# Designing a minibinder for a Gfo/Idh/MocA family oxidoreductase

The target is a Gfo/Idh/MocA family oxidoreductase from Alphaproteobacteria, possibly a single domain of it.

Target sequence: MGRRRIAMNDQTLSAAVIGCGYWGKNLVRKFHELGALAAISDPDAGVRQRMTQDYGVPAREVDDILSDPAIDAVVIAAPAELHHELAIKSFAAGKHVYVEKPIALTLEDANAMHEASIRAGKILMVGHLLQYHPVFLKLKELVRNGELGKL

Starting minibinder: SVLDQLRALLEFIRNSPDPMVRLSLRVARELAVEIIDREGSEGWELTFTVERYDDGSGRIYYINISLTPIN

Predicted structure:
């Protein structure tokens, strides 16, 4: 009598993070910890060196990332003025896209990104993966301790 | 509790059919767990919204995941 193993059908995607600044570096870390980070891209040489040293993944040019069939998705954490251009290129290369808010700087560009997603049959995710408000925690502590109660 | 809200997010992730949605929300959940591990679980609320853009495609999502203090 053989024993049957139940396999998880959850396929992990391979992603590249484009834009490794203040918030982008947190995304790099978490995609890496989940085994999903294939590459990073950033125009700053110091950022590229730090990311490759910390996570052991290549720093690559955007067009090189987009031409790689082993990369399923891009995470766009670059400045907002680059969102539309990067997303359109990514969809044209057959990649799923996550983009940080704002989606784009104009309604026209946002609509073009929606249309590109639909035409490519690829996911577009827009938003904040996490909003965290440590300032409210500090104010709550001060109120609880009575230090702000006379205001 | 925030632990119940993390469990609800995990269940939402498990029920999502798209691997990109699942991966992105797992990243968000892990960021929230990192903060709760550092700050303690008391006094936090986790909220998440995942809206499909109503265009018939079912592939465009607007998301917001927040971890905020209670009070």
């Amino acid at each position: 009598m053989g024993r049957r193993r139940i396999a998880m059908n959850d396929q992990t995607l391979s992603a590249a993070v484009i834009g490794c600044g203040y918030w982008g570096k947190n995304l790099v870390r978490k995609f890496h910890e989940l085994g999903a980070l294939a590459a990073i891209s950033d125009p700053d040489a110091g950022v590229r060196q730090r990311m490759t040293q910390d996570y052991g993944v290549p720093a690559r040019e955007v067009d090189d990332i987009l031409s790689d069939p082993a990369i399923d998705a891009v995470v766009i954490a670059a400045p907002a003025e680059l969102h539309h251009e990067l997303a359109i290129k990514s969809f044209a290369a057959g990649k799923h896209v996550y983009v940080e808010k704002p989606i784009a700087l104009t309604l026209e560009d946002a609509n073009a990104m929606h249309e590109a997603s639909i035409r490519a049959g690829k996911i577009l995710m827009v938003g904040h993966l996490l909003q965290y408000h440590p300032v409210f925690l500090k104010l709550k502590e001060l109120v609880r301790n009575g230090e702000l109660g006379k205001l | 509790s925030v632990l119940d809200q993390l469990r609800a997010l995990l269940e939402f992730i498990r029920n999502s059919p798209d691997p990109m949605v699942r991966l992105s929300l797992r990243v968000a959940r892990e960021l929230a767990v990192e903060i709760i591990d550092r700050e303690g679980s008391e006094g936090w609320e986790l909220t998440f919204t995942v809206e499909r853009y109503d265009d018939g495609s079912g592939r465009i999502y607007y998301i917001n995941i927040s971890l905020t203090p209670i009070n």

All structures and binding effects here are computed predictions that experiments would have to confirm.

## The helix and strand contacts

Mutant 1 makes the edits V27T and Y53F in the starting binder, which serves as the reference. V27, in the binder's second helix, rests against target K30 and F31, while Y53, in a loop, meets target H114. The pair is predicted to be deleterious. Both new residues keep those partners, so the contacts explain little, although threonine's hydroxyl may be poorly suited to the surface of F31.

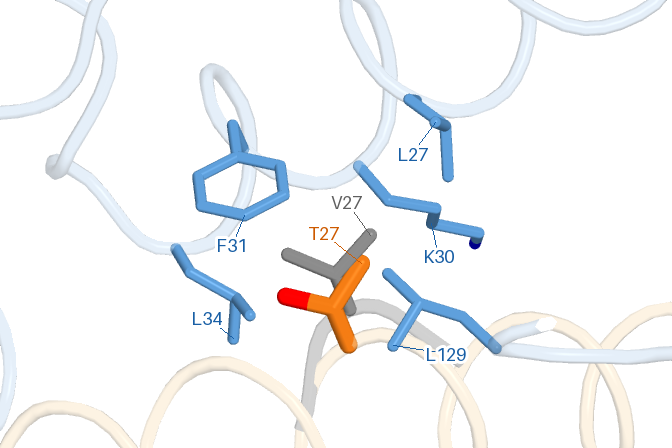
V27T beside target K30 and F31, with the old side chain gray, the new one orange and target residues blue. In every panel, a dashed line is a polar contact in that particular model; only those that persist from model to model count as bonds in the text.

Mutant 2 combines I63Y, L67Y and I70E. In the binder's second strand, I63 pairs its backbone with target V126 and H128 and touches M125 and G127. L67 makes a backbone hydrogen bond to target Q131, and I70 has no lasting partner. The model scores this mutant level with the reference, which stays. Y63 adds a hydrogen bond to target Y98, but the backbone bonds to Q131 are lost, perhaps canceling the gain.

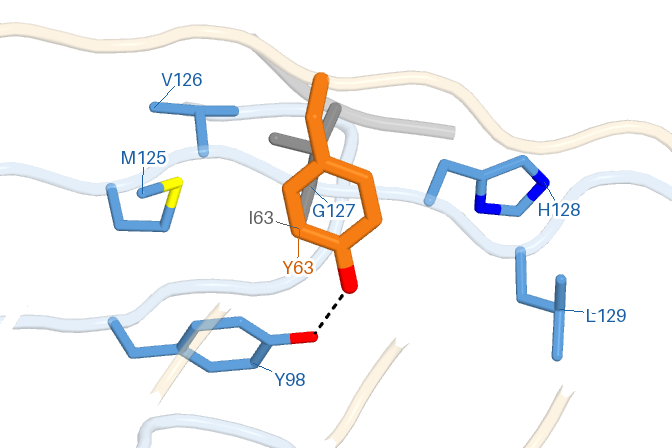
I63Y with target Y98, M125, G127 and H128.

Mutant 3 carries E34Q and P69I. E34, on the helix, forms salt bridges with target R29 and K30, and P69, on the strand, lies against target F136. These edits are computed to be unfavorable. Q34 offers only neutral hydrogen bonds to the two basic residues, and I69 meets target K140 instead of F136. Either the missing charge or the lost nonpolar contact could be responsible.

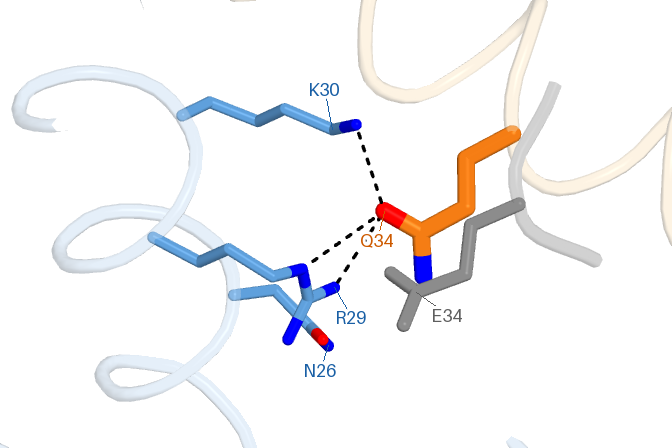
E34Q near target R29 and K30.

Mutant 4 introduces R38K and N71Q. R38 grazes target Y132, and the terminal N71 makes no persistent contact. The prediction is neutral, and the reference is kept. Neither replacement engages the target, as might be expected of conservative edits at the periphery.

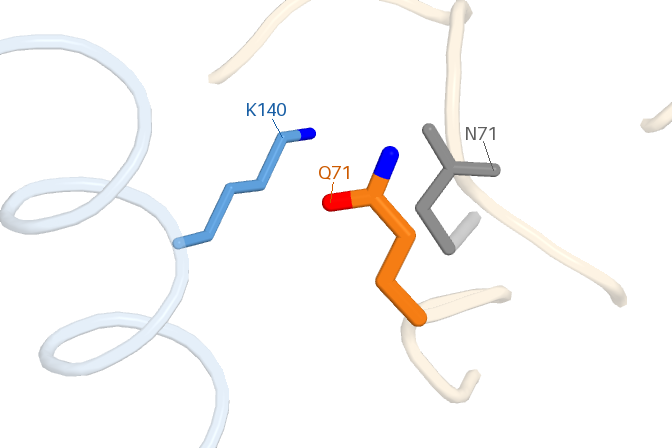
N71Q shown with target K140.

Mutant 5 has P19E, D55T and I65M. P19 touches target L13, D55 brushes target I118, and I65 pairs its backbone with target H128 and Q131. Together they are predicted to be harmless, though not helpful, and are not retained. E19 hydrogen-bonds to the backbone of L13, T55 settles against I118, and M65 preserves the pairing. Losses elsewhere, including binder Y53 against target H114, may offset the additions.

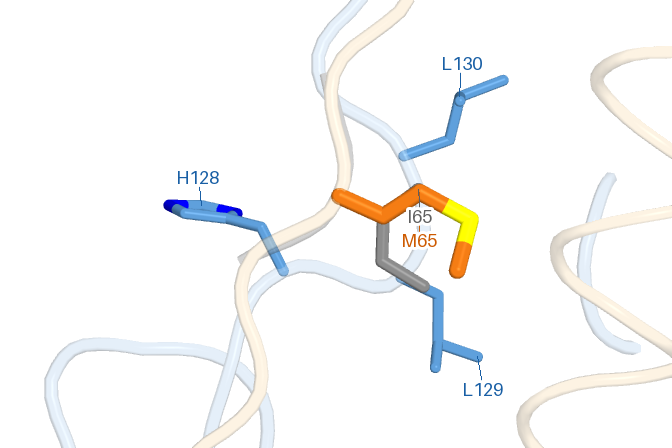
I65M beside target H128, L129 and L130.

## Around target H114 and I118

Mutant 6 brings together A32S, F48M and Y61R. A32 only skims target L130, and F48 has no regular contact with the target. Y61, on the strand, lies against target I123 and M125, with backbone bonds to L124 and V126. This mutant scores above the reference and replaces it, so all three edits carry forward.

The binder now sits differently. R61 hydrogen-bonds to target H114 and lies along I118, a setting that suits a long aliphatic stem with a polar tip. The strand pairing slides too, with binder I63 bonding to target L124 and V126, and binder I65 to V126 and H128. Since S32 and M48 scarcely meet the target, R61 is the likeliest cause, though its effect is not isolated.

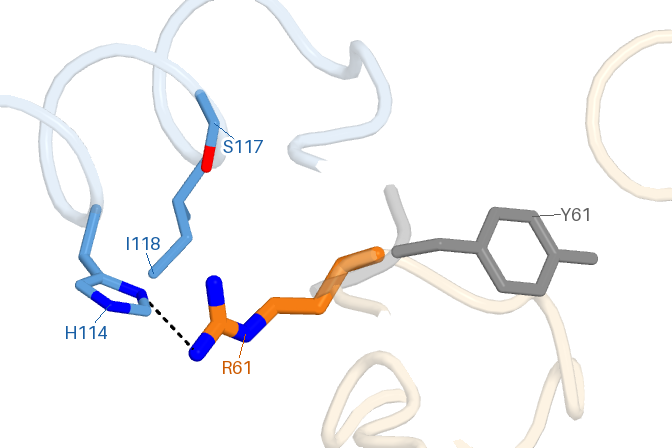
Y61R with target H114, S117 and I118, the old binder overlaid on the new pose.

Mutant 7 applies R26V, W44Y and R61Y to this new reference. R26 touches target L34, W44 touches target Y132, and R61 holds H114 and I118. By the model, the mutant is much less likely to bind. V26 still reaches L34, but Y44 loses its partner, and Y61 returns to target I123 and M125 as the binder moves. Giving up the H114 hydrogen bond may be part of the cost.

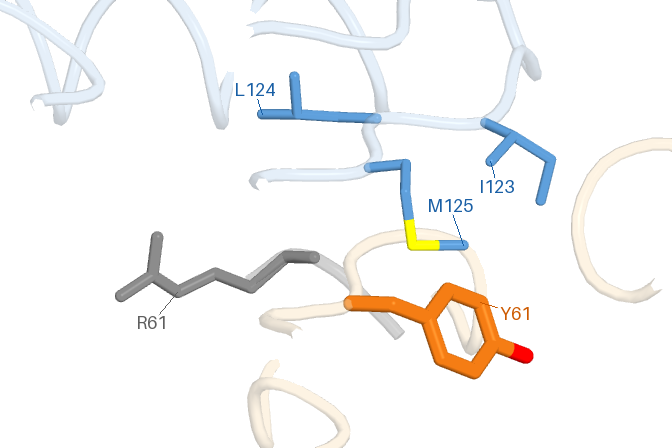
R61Y with target I123, L124 and M125, the old binder superimposed on the new pose.

Mutant 8 pairs R26L with R61Y, replacing the same arginines at target L34 and H114 while leaving binder W44 alone. It scores far below the reference. L26 adds a contact with target I6, yet the binder again moves and Y61 goes back to I123 and M125. A large penalty thus needs no edit at W44. The evidence points toward R61, but both mutants also remove R26.

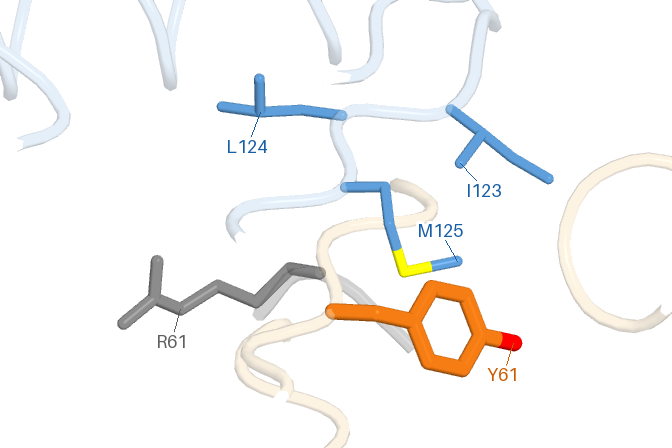
R61Y beside target I123, L124 and M125, with the old binder aligned to the new pose.

## The nonpolar patch and the paired strand

Mutant 9 consists of M20R and Y62F. M20, early in the helix, nestles among target L13, A73, H96 and I123, while Y62 lies against target H114, L124 and V126. The combination is predicted to be strongly deleterious. The model cannot place the binder reliably, so new contacts are unknown. Putting a charge into the largely nonpolar site of M20 is a plausible cause, although the missing tyrosine hydroxyl could contribute.

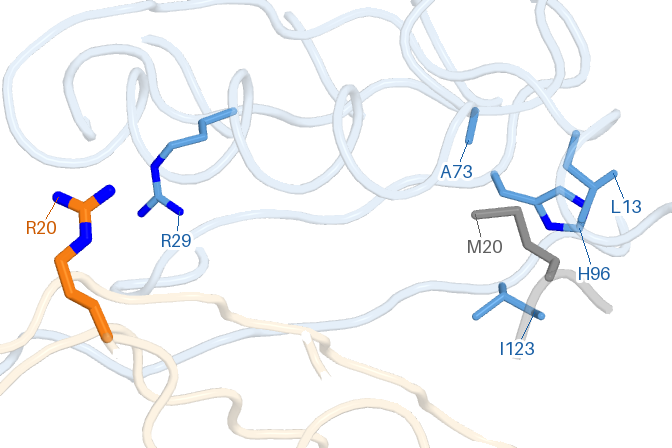
M20R overlaid on the earlier pose, with target L13, A73, H96 and I123.

Mutant 10 contains E39Q and I63T. E39 has no consistent partner, whereas I63 pairs with target L124 and V126 and covers M125. The result is computed to be highly unfavorable, and no dependable binding arrangement emerges. Tyrosine was tolerated at position 63 in the earlier pose, so the site may need nonpolar bulk that threonine lacks. An effect of E39Q cannot be excluded.

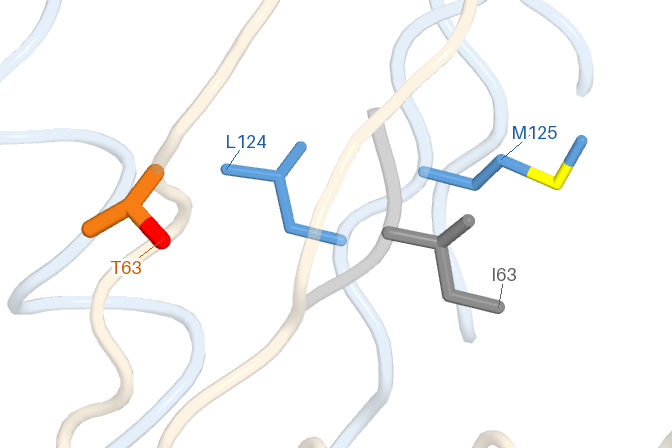
I63T placed on the earlier pose beside target L124 and M125.

Mutant 11 makes the edits L25S, E34K and I65Y. L25 touches target M125, E34 bridges to target R29 and K30, and I65 bonds to the backbone of target V126 and H128. The model rates binding as far less likely and leaves the binder's position uncertain. K34 would face two positive charges, S25 would cover less of M125, and Y65 might crowd the strand. These possibilities cannot be separated here.

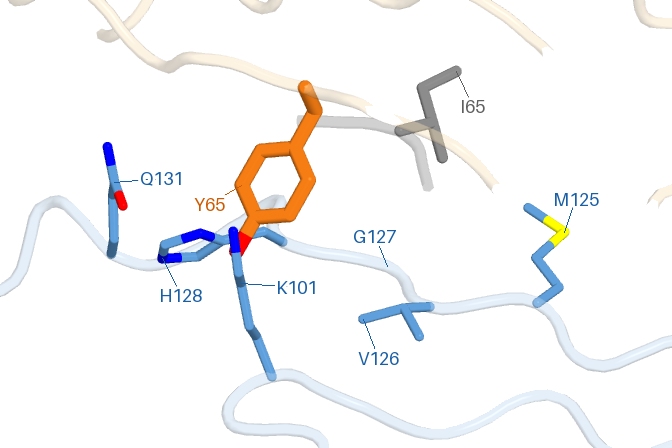
I65Y mapped onto the earlier pose, with target M125, V126, G127 and H128.

Mutant 12 joins M20V with T68Y. M20 occupies the site formed by target L13, A73, H96 and I123, and T68 makes glancing contact with target Q131. The edits are predicted to be very harmful. V20 keeps the other partners but no longer reaches A73, while Y68 only brushes target L130. Valine may be too short for this site, as well as less comfortable in a helix, though T68Y may share the blame.

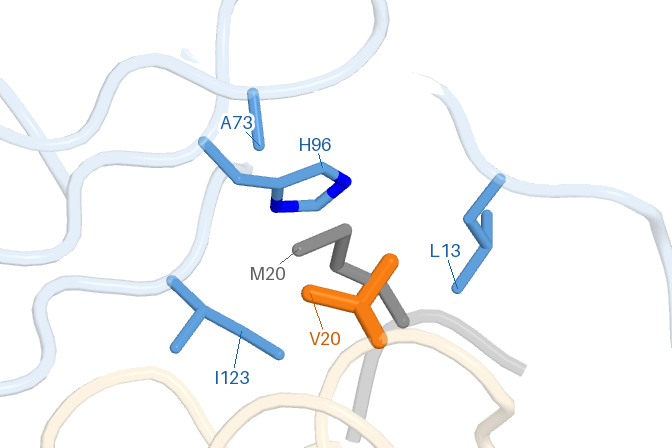
M20V among target L13, A73, H96 and I123.

## The helix face over target M125

Mutant 13 introduces S24F and A28F, one helical turn apart. S24 touches target Y98 and M125, and A28 just reaches those residues and L129. The pair is predicted to be beneficial, and this mutant becomes the reference with both edits retained.

F24 extends across target F31, A73, H96, V97, Y98, I123 and M125. F28 covers target M125, G127, H128 and L129. The small original side chains apparently left space between the helix and the target's strands, which the aromatic rings fill while burying nonpolar surface. This mutant alone cannot divide the credit between them.

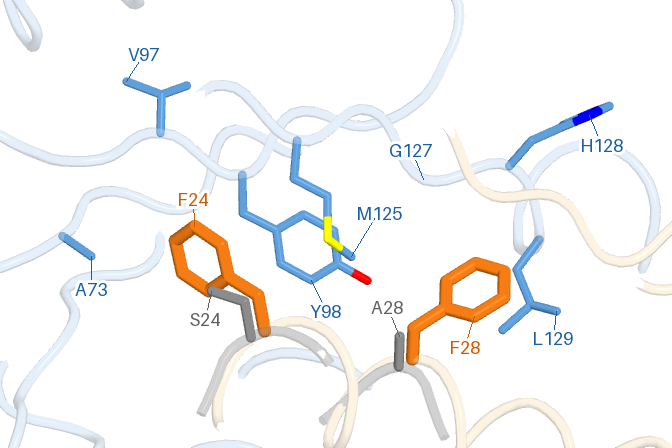
S24F and A28F against target A73, V97, Y98, M125 and L129.

Mutant 14 combines D18E, F28L and R61W. D18 grazes target I123, F28 spans target M125 and G127 through L129, and R61 hydrogen-bonds to target H114. It scores below the reference. E18 has no lasting contact, L28 picks up target Y98 but loses G127 and H128, and W61 keeps I118 without the H114 bond. Reduced coverage and the lost hydrogen bond are both reasonable explanations.

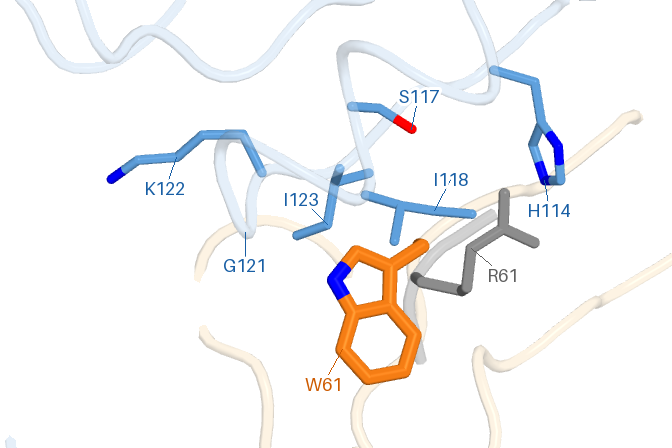
R61W near target H114, S117 and I118.

Mutant 15 has D18L and F24A. D18 sits at the edge of target I123, while F24 fills the broad site between target F31 and M125. This pair is computed to be unfavorable. L18 remains marginal, and A24 retains only Y98 and M125. The emptied site probably accounts for the decline, supporting a role for the ring at position 24.

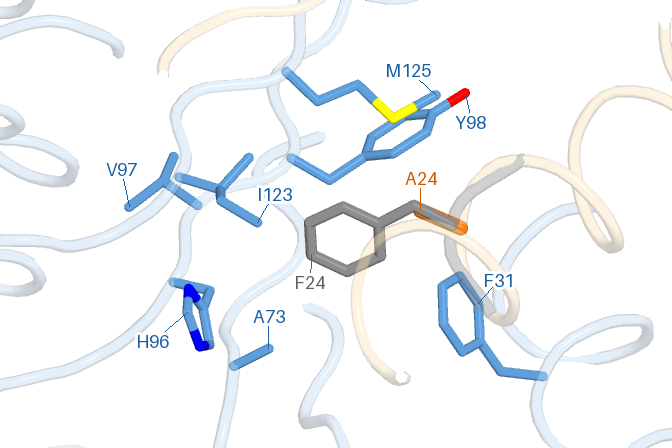
F24A with target F31, A73, H96, Y98, I123 and M125.

Mutant 16 carries L25K and I35L. On the helix, L25 rests on target M125 and I35 on target L129. A strongly harmful effect is predicted. K25 hardly reaches M125, L35 disengages, and binder F28 loses target H128. Charge may be unwelcome beside M125, or the altered branching at position 35 may unsettle the helix's fit.

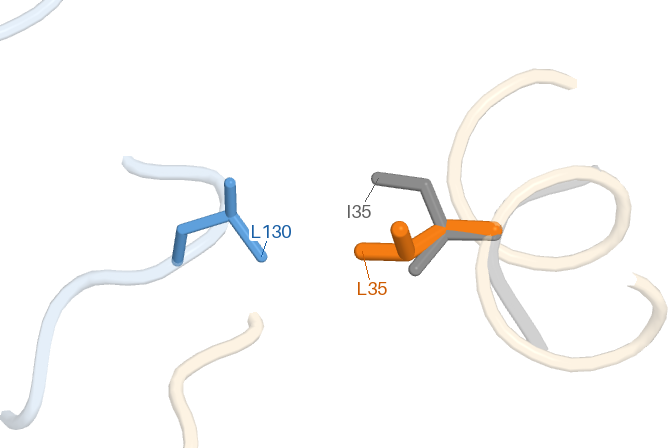
I35L with target L130, the old binder overlaid on the new pose.

Mutant 17 makes the edits L23W, L31Q and S66Q. L23 contacts target F31, L34 and A36; L31 contacts target N26, K30 and L129; and S66 touches target H128. By the model, this mutant is less likely to bind. W23 hydrogen-bonds to the backbone of target Q11 and Q66 to target K101, but binder positions 23 and 24 both lose target F31, and Q31 loses N26. The added polar bonds apparently fail to repay the disturbed packing.

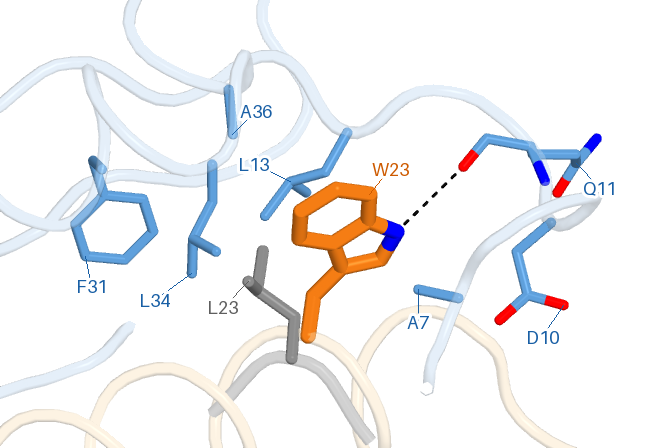
L23W among target Q11, L13, F31, L34 and A36.

## What the target wants

The best design is mutant 13, which carries S24F, A28F, A32S, F48M and Y61R. It scores far above the starting binder, and its interface is predicted with confidence.

Final sequence: SVLDQLRALLEFIRNSPDPMVRLFLRVFRELSVEIIDREGSEGWELTMTVERYDDGSGRIRYINISLTPIN

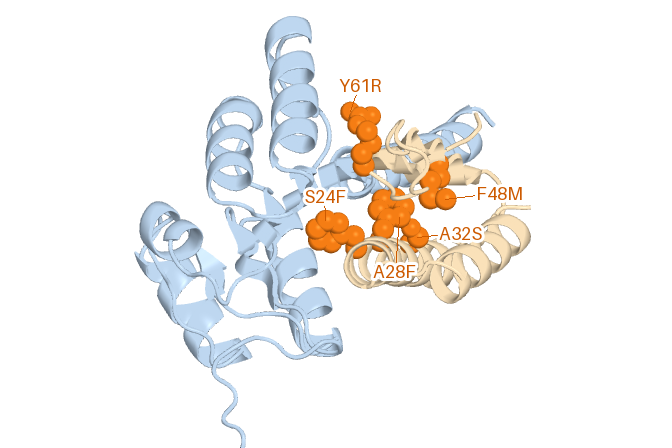
The final complex, with the target pale blue, the binder pale orange and side chains that differ from the start as orange spheres.

The predictions favor a helix that fills the target's nonpolar surface, alongside a strand that pairs with the backbone of target L124, V126 and H128. On the helix, they favor a long, uncharged side chain at binder position 20, aromatic rings at 24 and 28, and aliphatic residues at 23, 25, 27, 31 and 35. An acid at 34 complements target R29 and K30. On the strand, arginine at 61 suits target H114 and I118, and a substantial nonpolar residue at 63 covers target M125.

The model disfavors mutants that shrink the residues at 20, 24, 28 or 63, put charged or polar groups on the nonpolar face, remove the negative charge at 34, or replace R61 with an aromatic residue. Because every mutant combines edits, each single-position preference remains an inference.